User: The target is dehydrogenase/reductase SDR family member 11 from Lygus hesperus, possibly just one domain of it.

Target sequence: MSDLEGKVVIVTGASSGIGEAIVVQLVDAGLRVAGLARRIGRVEKLAQSLEGKKGALSPVKCDVSVEDEVKNAFAWVEANLGPPTALINNAGVLKQGVLTAHPVTV

Starting nanobody, numbered sequentially: QVQLVESGGGLVQPGGSLRLSCAASGFTFSSSNMNWYRQVPGQGLEWVTSITSGGYTVYADSVKGRFTVSRDNPKSTVSLQMNSLKPEDTGVYYCMAINRLYPNKKHWGQGTQVTVSS

A model of the two together, with the target as the first chain:
């Protein structure tokens, strides 16, 4: 777990119940999580509840079925959080396209 | 007190240009990543561009090649040059600052209106 602190992870479908649970576990482990969702209101509320934790959650509005929105979301993450080391594809439409050979699983 | 103040908005014809500016105070500007967002009527906020504390720039696909973001750390300002404006660029443009170490602490400006209409 200490080897993962500060690393950047993208989680799709972050407003779903499963996506939220994944995000909480990753933030508790010290990861910097970009939570992608089409509607970010629930992800924003979750991010507020996680303030002060070891890691952090950054909501990112993204419809993962739209290629340009995915490109924009990844560009935002790289600029504002740093290069992602893993992608957790909870929304079911994205393939692994991240920098790591070891995708994080829950 | 953190403050971000956007300026430079207005009404322009399609194909025209505007330059937005965002004046920052109350935080360490040189270590912050700066972002531009826009609010399109009836939609949520849309990310437009970022410039990192080190000067690296990224753009949304819809504005790439037309918009240029820059920063002046001594003056604590970030600017957005918008060329070849389209009606789809109409919206309220917001400047946002984020420190990479504390990404949940986002600071937002009040916004400046850009209207592209013939």
């Amino acid at each position: 777990m200490s080897d993962l602190e500060g690393k950047v992870v993208i989680v799709t479908g972050a407003s779903s119940g499963i996506g939220e649970a994944i995000v909480v576990q990753l933030v508790d482990a010290g990861l910097r999580v970009a939570g992608l969702a089409r509607r970010i209101g629930r992800v924003e509320k979750l991010a507020q509840s996680l303030e002060g934790k070891k890691g952090a959650l950054s909501p990112v509005k993204c419809d993962v079925s739209v290629e340009d929105e995915v490109k924009n979301a990844f560009a935002w993450v790289e600029a504002n959080l740093g290069p992602p080391t893993a992608l957790i594809n909870n929304a079911g439409v994205l393939k692994q396209g991240v920098l790591t050979a070891h995708p994080v699983t829950v | 007190q953190v403050q971000l103040v956007e300026s430079g908005g207005g009404l322009v014809q399609p194909g025209g240009s505007l330059r937005l500016s965002c004046a920052a105070s109350g935080f360490t500007f040189s270590s912050s990543n700066m972002n531009w967002y826009r609010q399109v009527p009836g939609q949520g906020l849309e990310w437009v561009t970022s410039i990192t504390s080190g000067g690296y720039t990224v753009y949304a696909d819809s504005v790439k090649g037309r918009f240029t973001v820059s920063r002046d750390n001594p003056k604590s300002t970030v600017s957005l040059q918008m060329n070849s404006l389209k009606p789809e660029d109409t919206g309220v443009y917001y400047c946002m600052a984020i420190n990479r170490l504390y990404p949940n602490k986002k600071h937002w400006g009040q916004g400046t209106q850009v209207t592209v209409s013939s």

The structures and binding effects discussed here may be plausible, but all are computed rather than measured.

What do S50T and V58W do to the nanobody?

Model: Predicted binding is much weaker. In CDR2, Ser50 hydrogen-bonds to the target's helical Asn80, and Val58 rests against its Ala75. The variant has no reliable placement, perhaps because the added bulk crowds the helix.

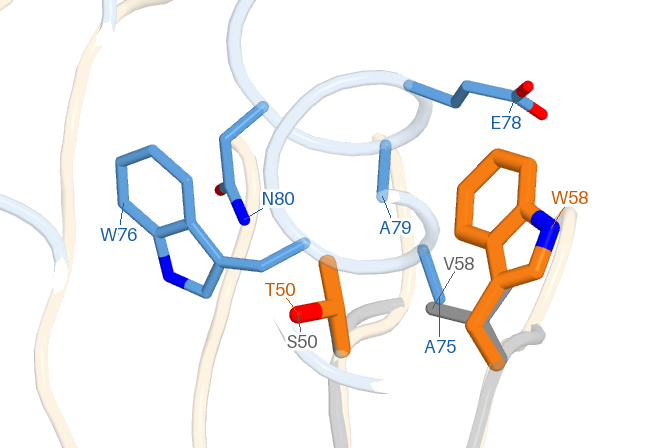
S50T and V58W overlaid on the baseline pose near Ala75 and Asn80, with old side chains gray, new ones orange and target residues blue. Each close-up shows one of several predicted models, with close polar atoms joined by dashes; only those that persist from model to model count as bonds in the text.

User: What about N33T with V58N?

Model: This design is far less likely to bind, by the model, and its position is uncertain. Asn33 in CDR1 normally hydrogen-bonds to the backbone of target Ala79. Threonine may fall short, while a polar residue 58 may suit the target's Ala75 poorly.

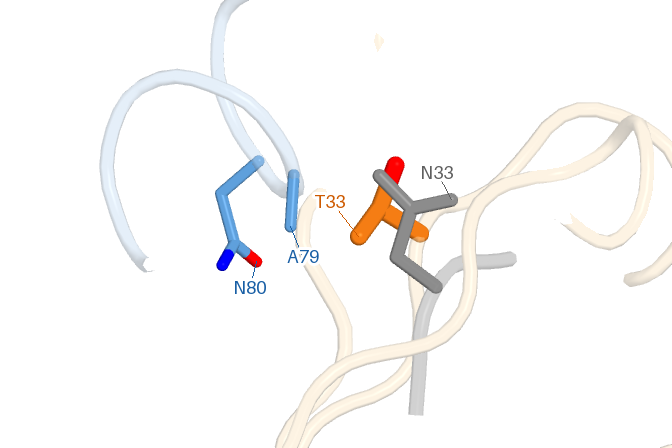
N33T beside target Ala79 and Asn80.

User: And N35W with R100K?

Model: The pair is computed to be very unfavorable, leaving no clear binding arrangement. Asn35 in CDR1 hydrogen-bonds to target Asn80, and the backbone of Arg100 in CDR3 bonds to target Arg32. Lysine could keep a backbone bond, so the bulky tryptophan is the likelier problem.

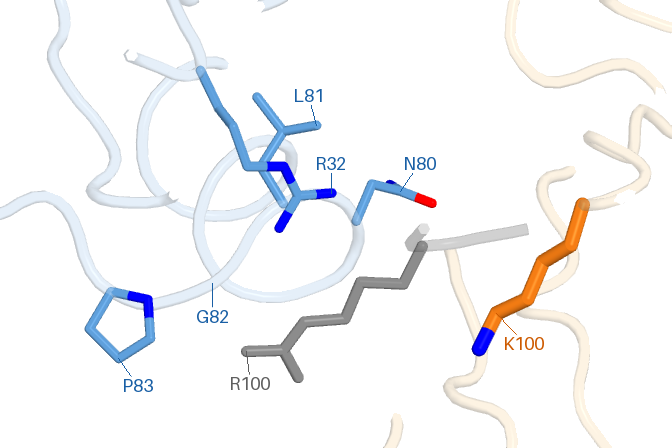
R100K overlaid on the baseline pose near target Arg32 and Leu81.

User: How do N33R and N35L fare?

Model: They are predicted to destabilize the complex greatly, and no dependable structure emerges. The original asparagines bond to the target's Ala79 backbone and Asn80. Leucine's side chain cannot hydrogen-bond, and arginine may be too long here.

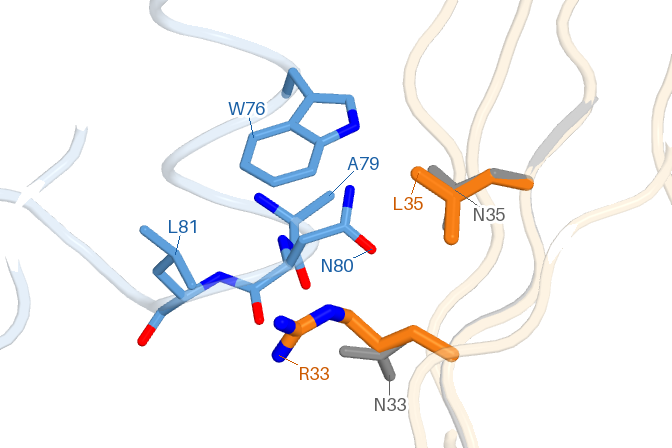
N33R and N35L overlaid on the baseline pose near target Ala79 and Asn80.

User: What happens with T52R and I98G?

Model: This is expected to be a much weaker binder. Thr52 in CDR2 sits against target Ala79, while Ile98 in CDR3 lies against target Trp76 and Asn80. The new contacts are unresolved, but glycine would remove hydrophobic packing and arginine could crowd the alanine.

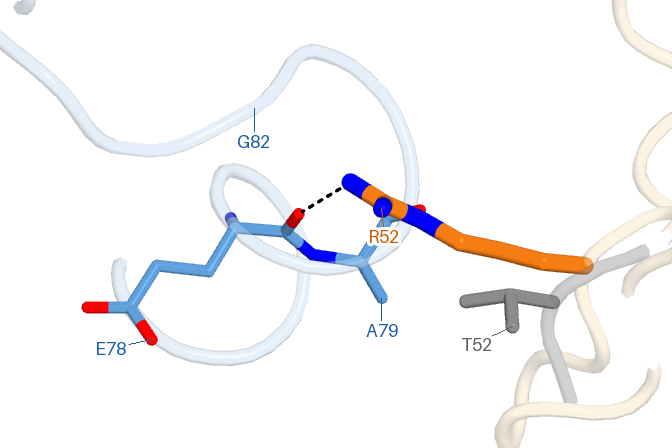
T52R near target Glu78 and Ala79.

User: What about R100K with N104S?

Model: Predicted binding is essentially unchanged, so the baseline stays. Lys100 keeps the backbone bond to target Arg32, and its positive charge no longer lies close to that residue. Nanobody Asn104 only grazes target Ala56, and serine similarly brushes Leu57 and Ser58. This tolerance adds to the suspicion of N35W earlier.

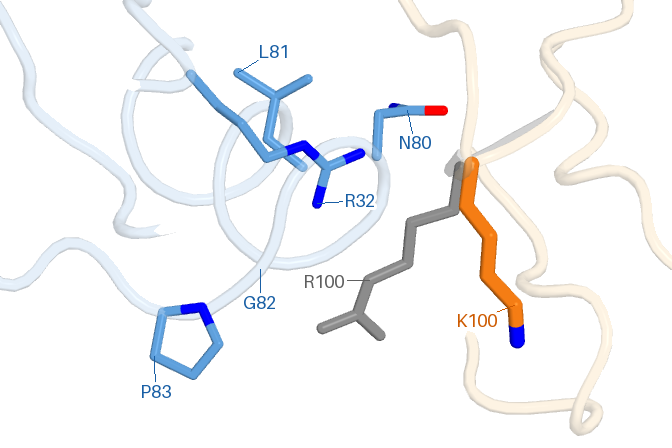
R100K beside target Arg32 and Leu81.

User: And S53T with T57P?

Model: This design is more likely to bind, by the model, and becomes the baseline. Neither CDR2 position contacts the target consistently, before or after. Elsewhere, the nanobody's Arg100 is no longer close to the like charge of target Arg32, which may ease repulsion. Proline might also stiffen the loop, but neither edit can be credited alone.

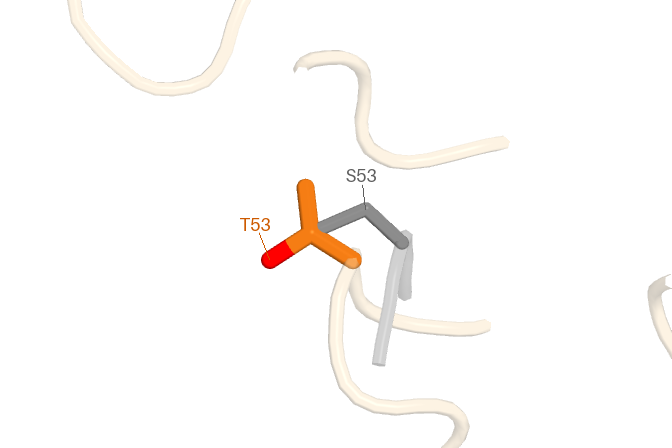
S53T, with no target residue near enough to draw.

User: What do S50R and L101V do?

Model: They are computed to be strongly unfavorable, with no settled pose. In the baseline, Ser50 bonds to target Asn80, and the backbone of Leu101 in CDR3 bonds to target Arg32. Arginine may not fit the serine's space, and valine's branching could shift the loop.

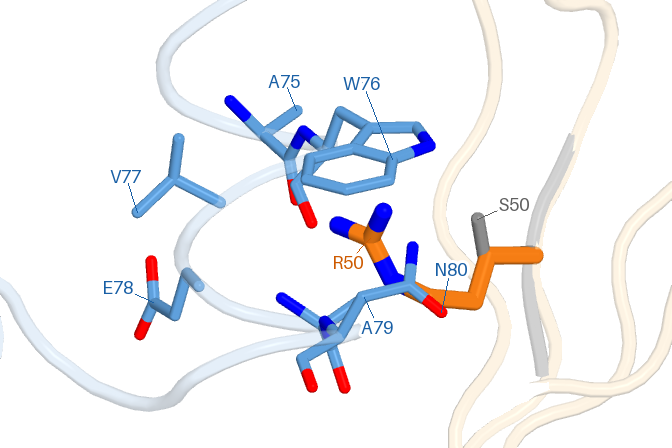
S50R overlaid on the baseline pose near target Trp76 and Asn80.

User: How about I98Q and N104Y?

Model: Predicted binding is far weaker, and the nanobody cannot be placed reliably. Glutamine puts a polar group where Ile98 meets target Trp76 and Asn80. Tyrosine adds a large ring where Asn104 now rests against target Ala56. Either could disturb the fit.

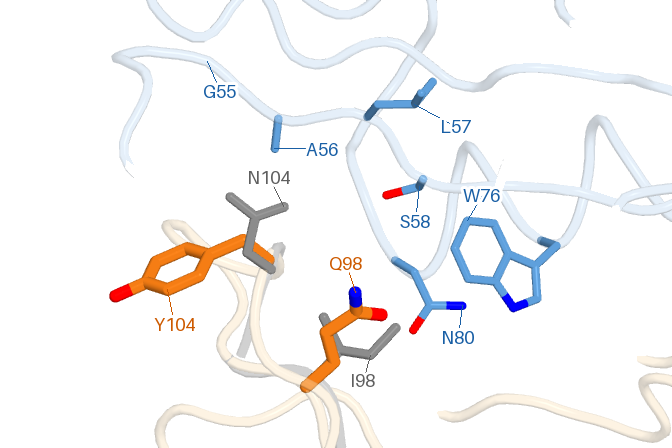
I98Q and N104Y overlaid on the baseline pose near target Ala56, Trp76 and Asn80.

User: And T52W with L101F?

Model: A much weaker binder is expected, with no trustworthy geometry. Large rings replace Thr52, which touches target Ala79, and Leu101, whose backbone bonds to target Arg32. Crowding is plausible, though this design cannot show where.

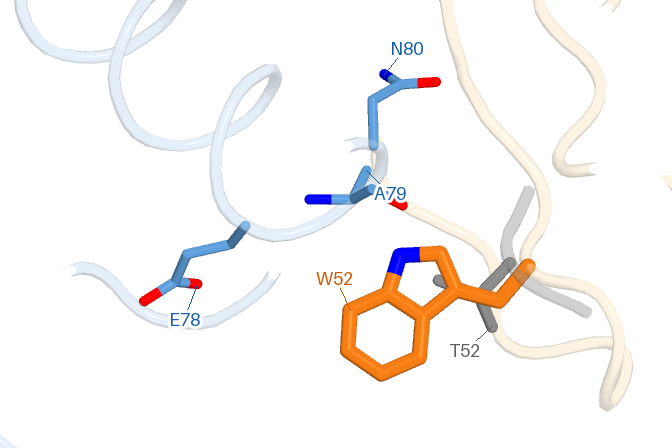
T52W near target Ala79 and Asn80.

User: What about N35H with N104Y?

Model: These edits are predicted to destabilize the complex severely, leaving its structure uncertain. Histidine can hydrogen-bond, but may not reproduce the geometry of Asn35 with target Asn80. Tyrosine again replaces the asparagine against target Ala56, though its own effect is not isolated.

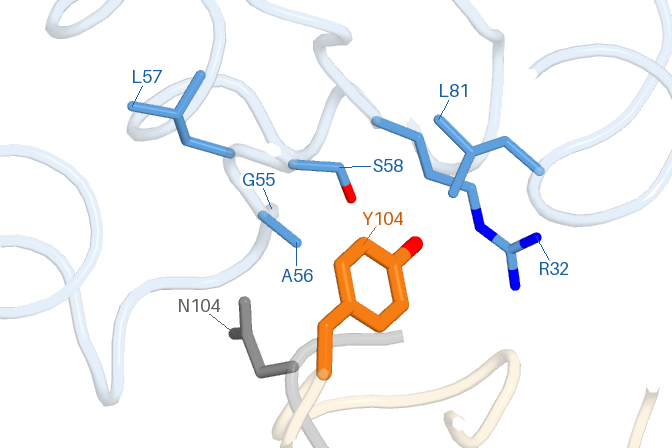
N104Y overlaid on the baseline pose near target Gly55, Ala56 and Leu57.

User: What comes of G54E and N99D?

Model: Predicted binding is stronger, and both edits join the baseline. Neither position 54 in CDR2 nor 99 in CDR3 has a lasting target contact in either form. The nanobody's Pro103 does regain packing against target Ala56, a contact the starting design has. The added negative charges might influence loop shape, but the contacts do not establish a cause.

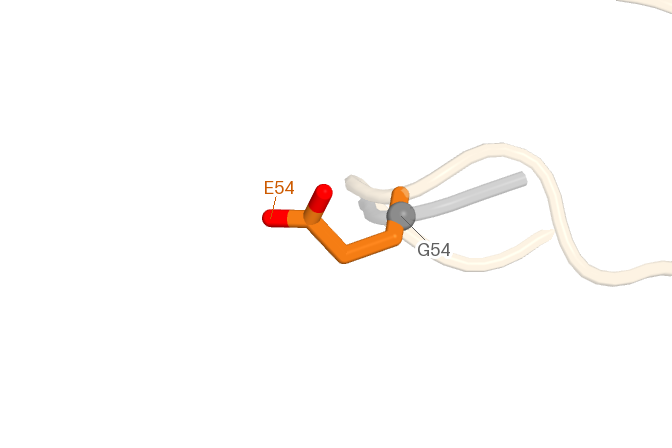
G54E, with no target residue within drawing range.

User: And T52D with L101G?

Model: By the model, this design is much less likely to bind. Asp52 only skims target Ala79, where threonine sits snugly, and Gly101 loses the backbone bond to target Arg32. A charge probably suits the alanine poorly, and glycine may make CDR3 too flexible.

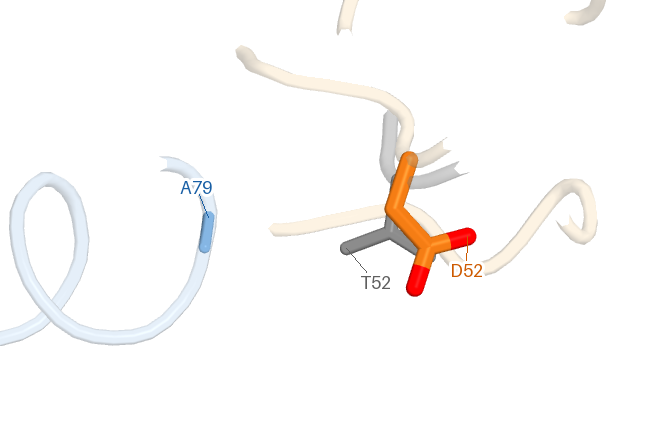
T52D beside target Ala79.

User: How do T52W and N104S fare?

Model: The combination is computed to be highly unfavorable and yields no convincing pose. The baseline has Thr52 against target Ala79 and Asn104 against target Ala56. N104S appears tolerated in an earlier design, so suspicion falls mainly on the tryptophan.

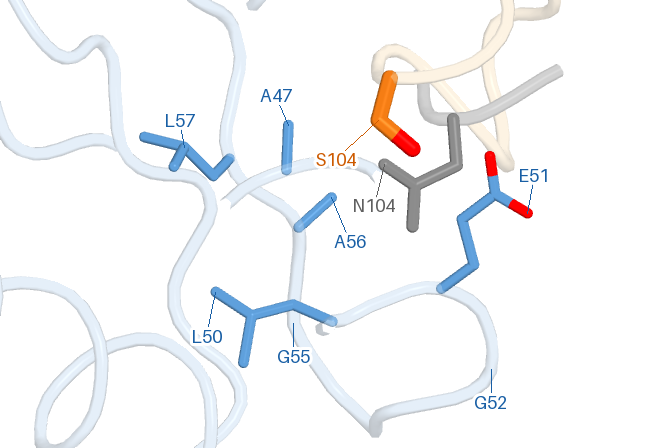
N104S near target Glu51, Gly55 and Ala56.

User: What about N33E and Y59F?

Model: Predicted binding is much weaker, and the docking is unresolved. Asn33 now hydrogen-bonds to the backbone at target Ala79 and Asn80 and nestles against Asn80. Glutamate's side chain cannot donate such bonds. Nanobody Tyr59 hardly reaches target Asn72, making N33E the likelier cause.

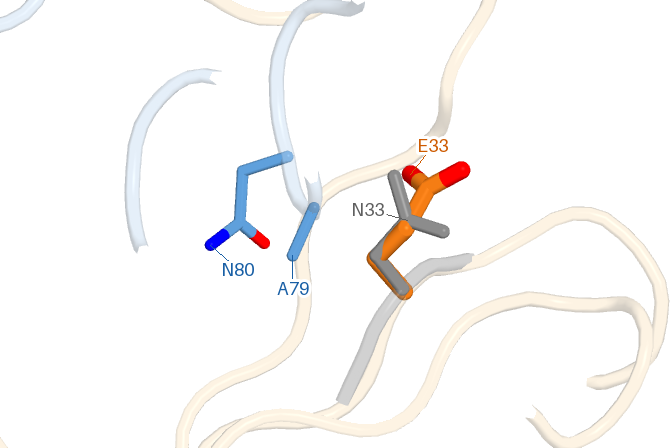
N33E overlaid on the baseline pose near target Ala79 and Asn80.

User: And N33S with L101F?

Model: This is expected to be a weaker binder, though the drop is less severe. Ser33 still touches and hydrogen-bonds to target Asn80 but loses the bond to Ala79, probably because it is shorter. Phe101 gives up the backbone bond to target Arg32. The baseline stays.

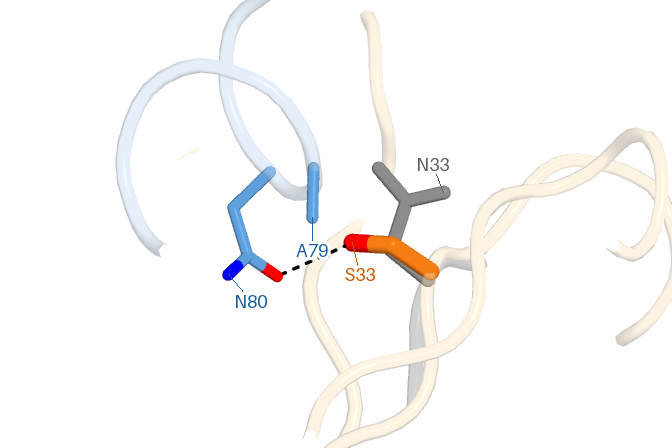
N33S beside target Ala79 and Asn80.

User: Which design is best overall, and what does this target want?

Model: The best carries S53T, G54E, T57P and N99D. It has a confidently modelled interface and is expected to be a much stronger binder than the start.

Final sequence: QVQLVESGGGLVQPGGSLRLSCAASGFTFSSSNMNWYRQVPGQGLEWVTSITTEGYPVYADSVKGRFTVSRDNPKSTVSLQMNSLKPEDTGVYYCMAIDRLYPNKKHWGQGTQVTVSS

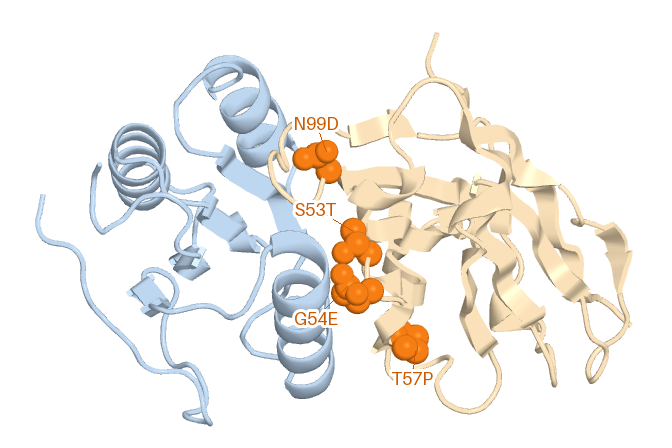
The final complex, with the target pale blue, the nanobody pale orange and the changed side chains as orange spheres.

The predictions favor compact hydrogen-bonding side chains around the target's Ala79 and Asn80, namely the nanobody's Asn33, Asn35 and Ser50. They also favor modest, uncharged packing residues, with Thr52 against target Ala79 and Ile98 against target Trp76 and Asn80.

The nanobody's framework, never edited here, holds the same helix. Tyr37 bonds to target Trp76, aromatic Trp47 covers Asn72, Ala75 and Trp76, and the Asp61 backbone bonds to Asn72, although its charge lies near the target's Asp68. In CDR3, the backbones of Arg100 and Leu101 bond to target Arg32, Pro103 meets target Ala56 and Leu81, and Asn104 also touches Ala56. Lysine seems acceptable at 100, while leucine looks best kept at 101.

The predictions argue against bulk or charge at nanobody positions 33, 35, 50 and 52, and against glycine or a polar residue at 98. Because the edits come in pairs, these individual preferences are inferences. Both predicted gains come from changing loop residues outside the direct contacts while preserving those that grip the target.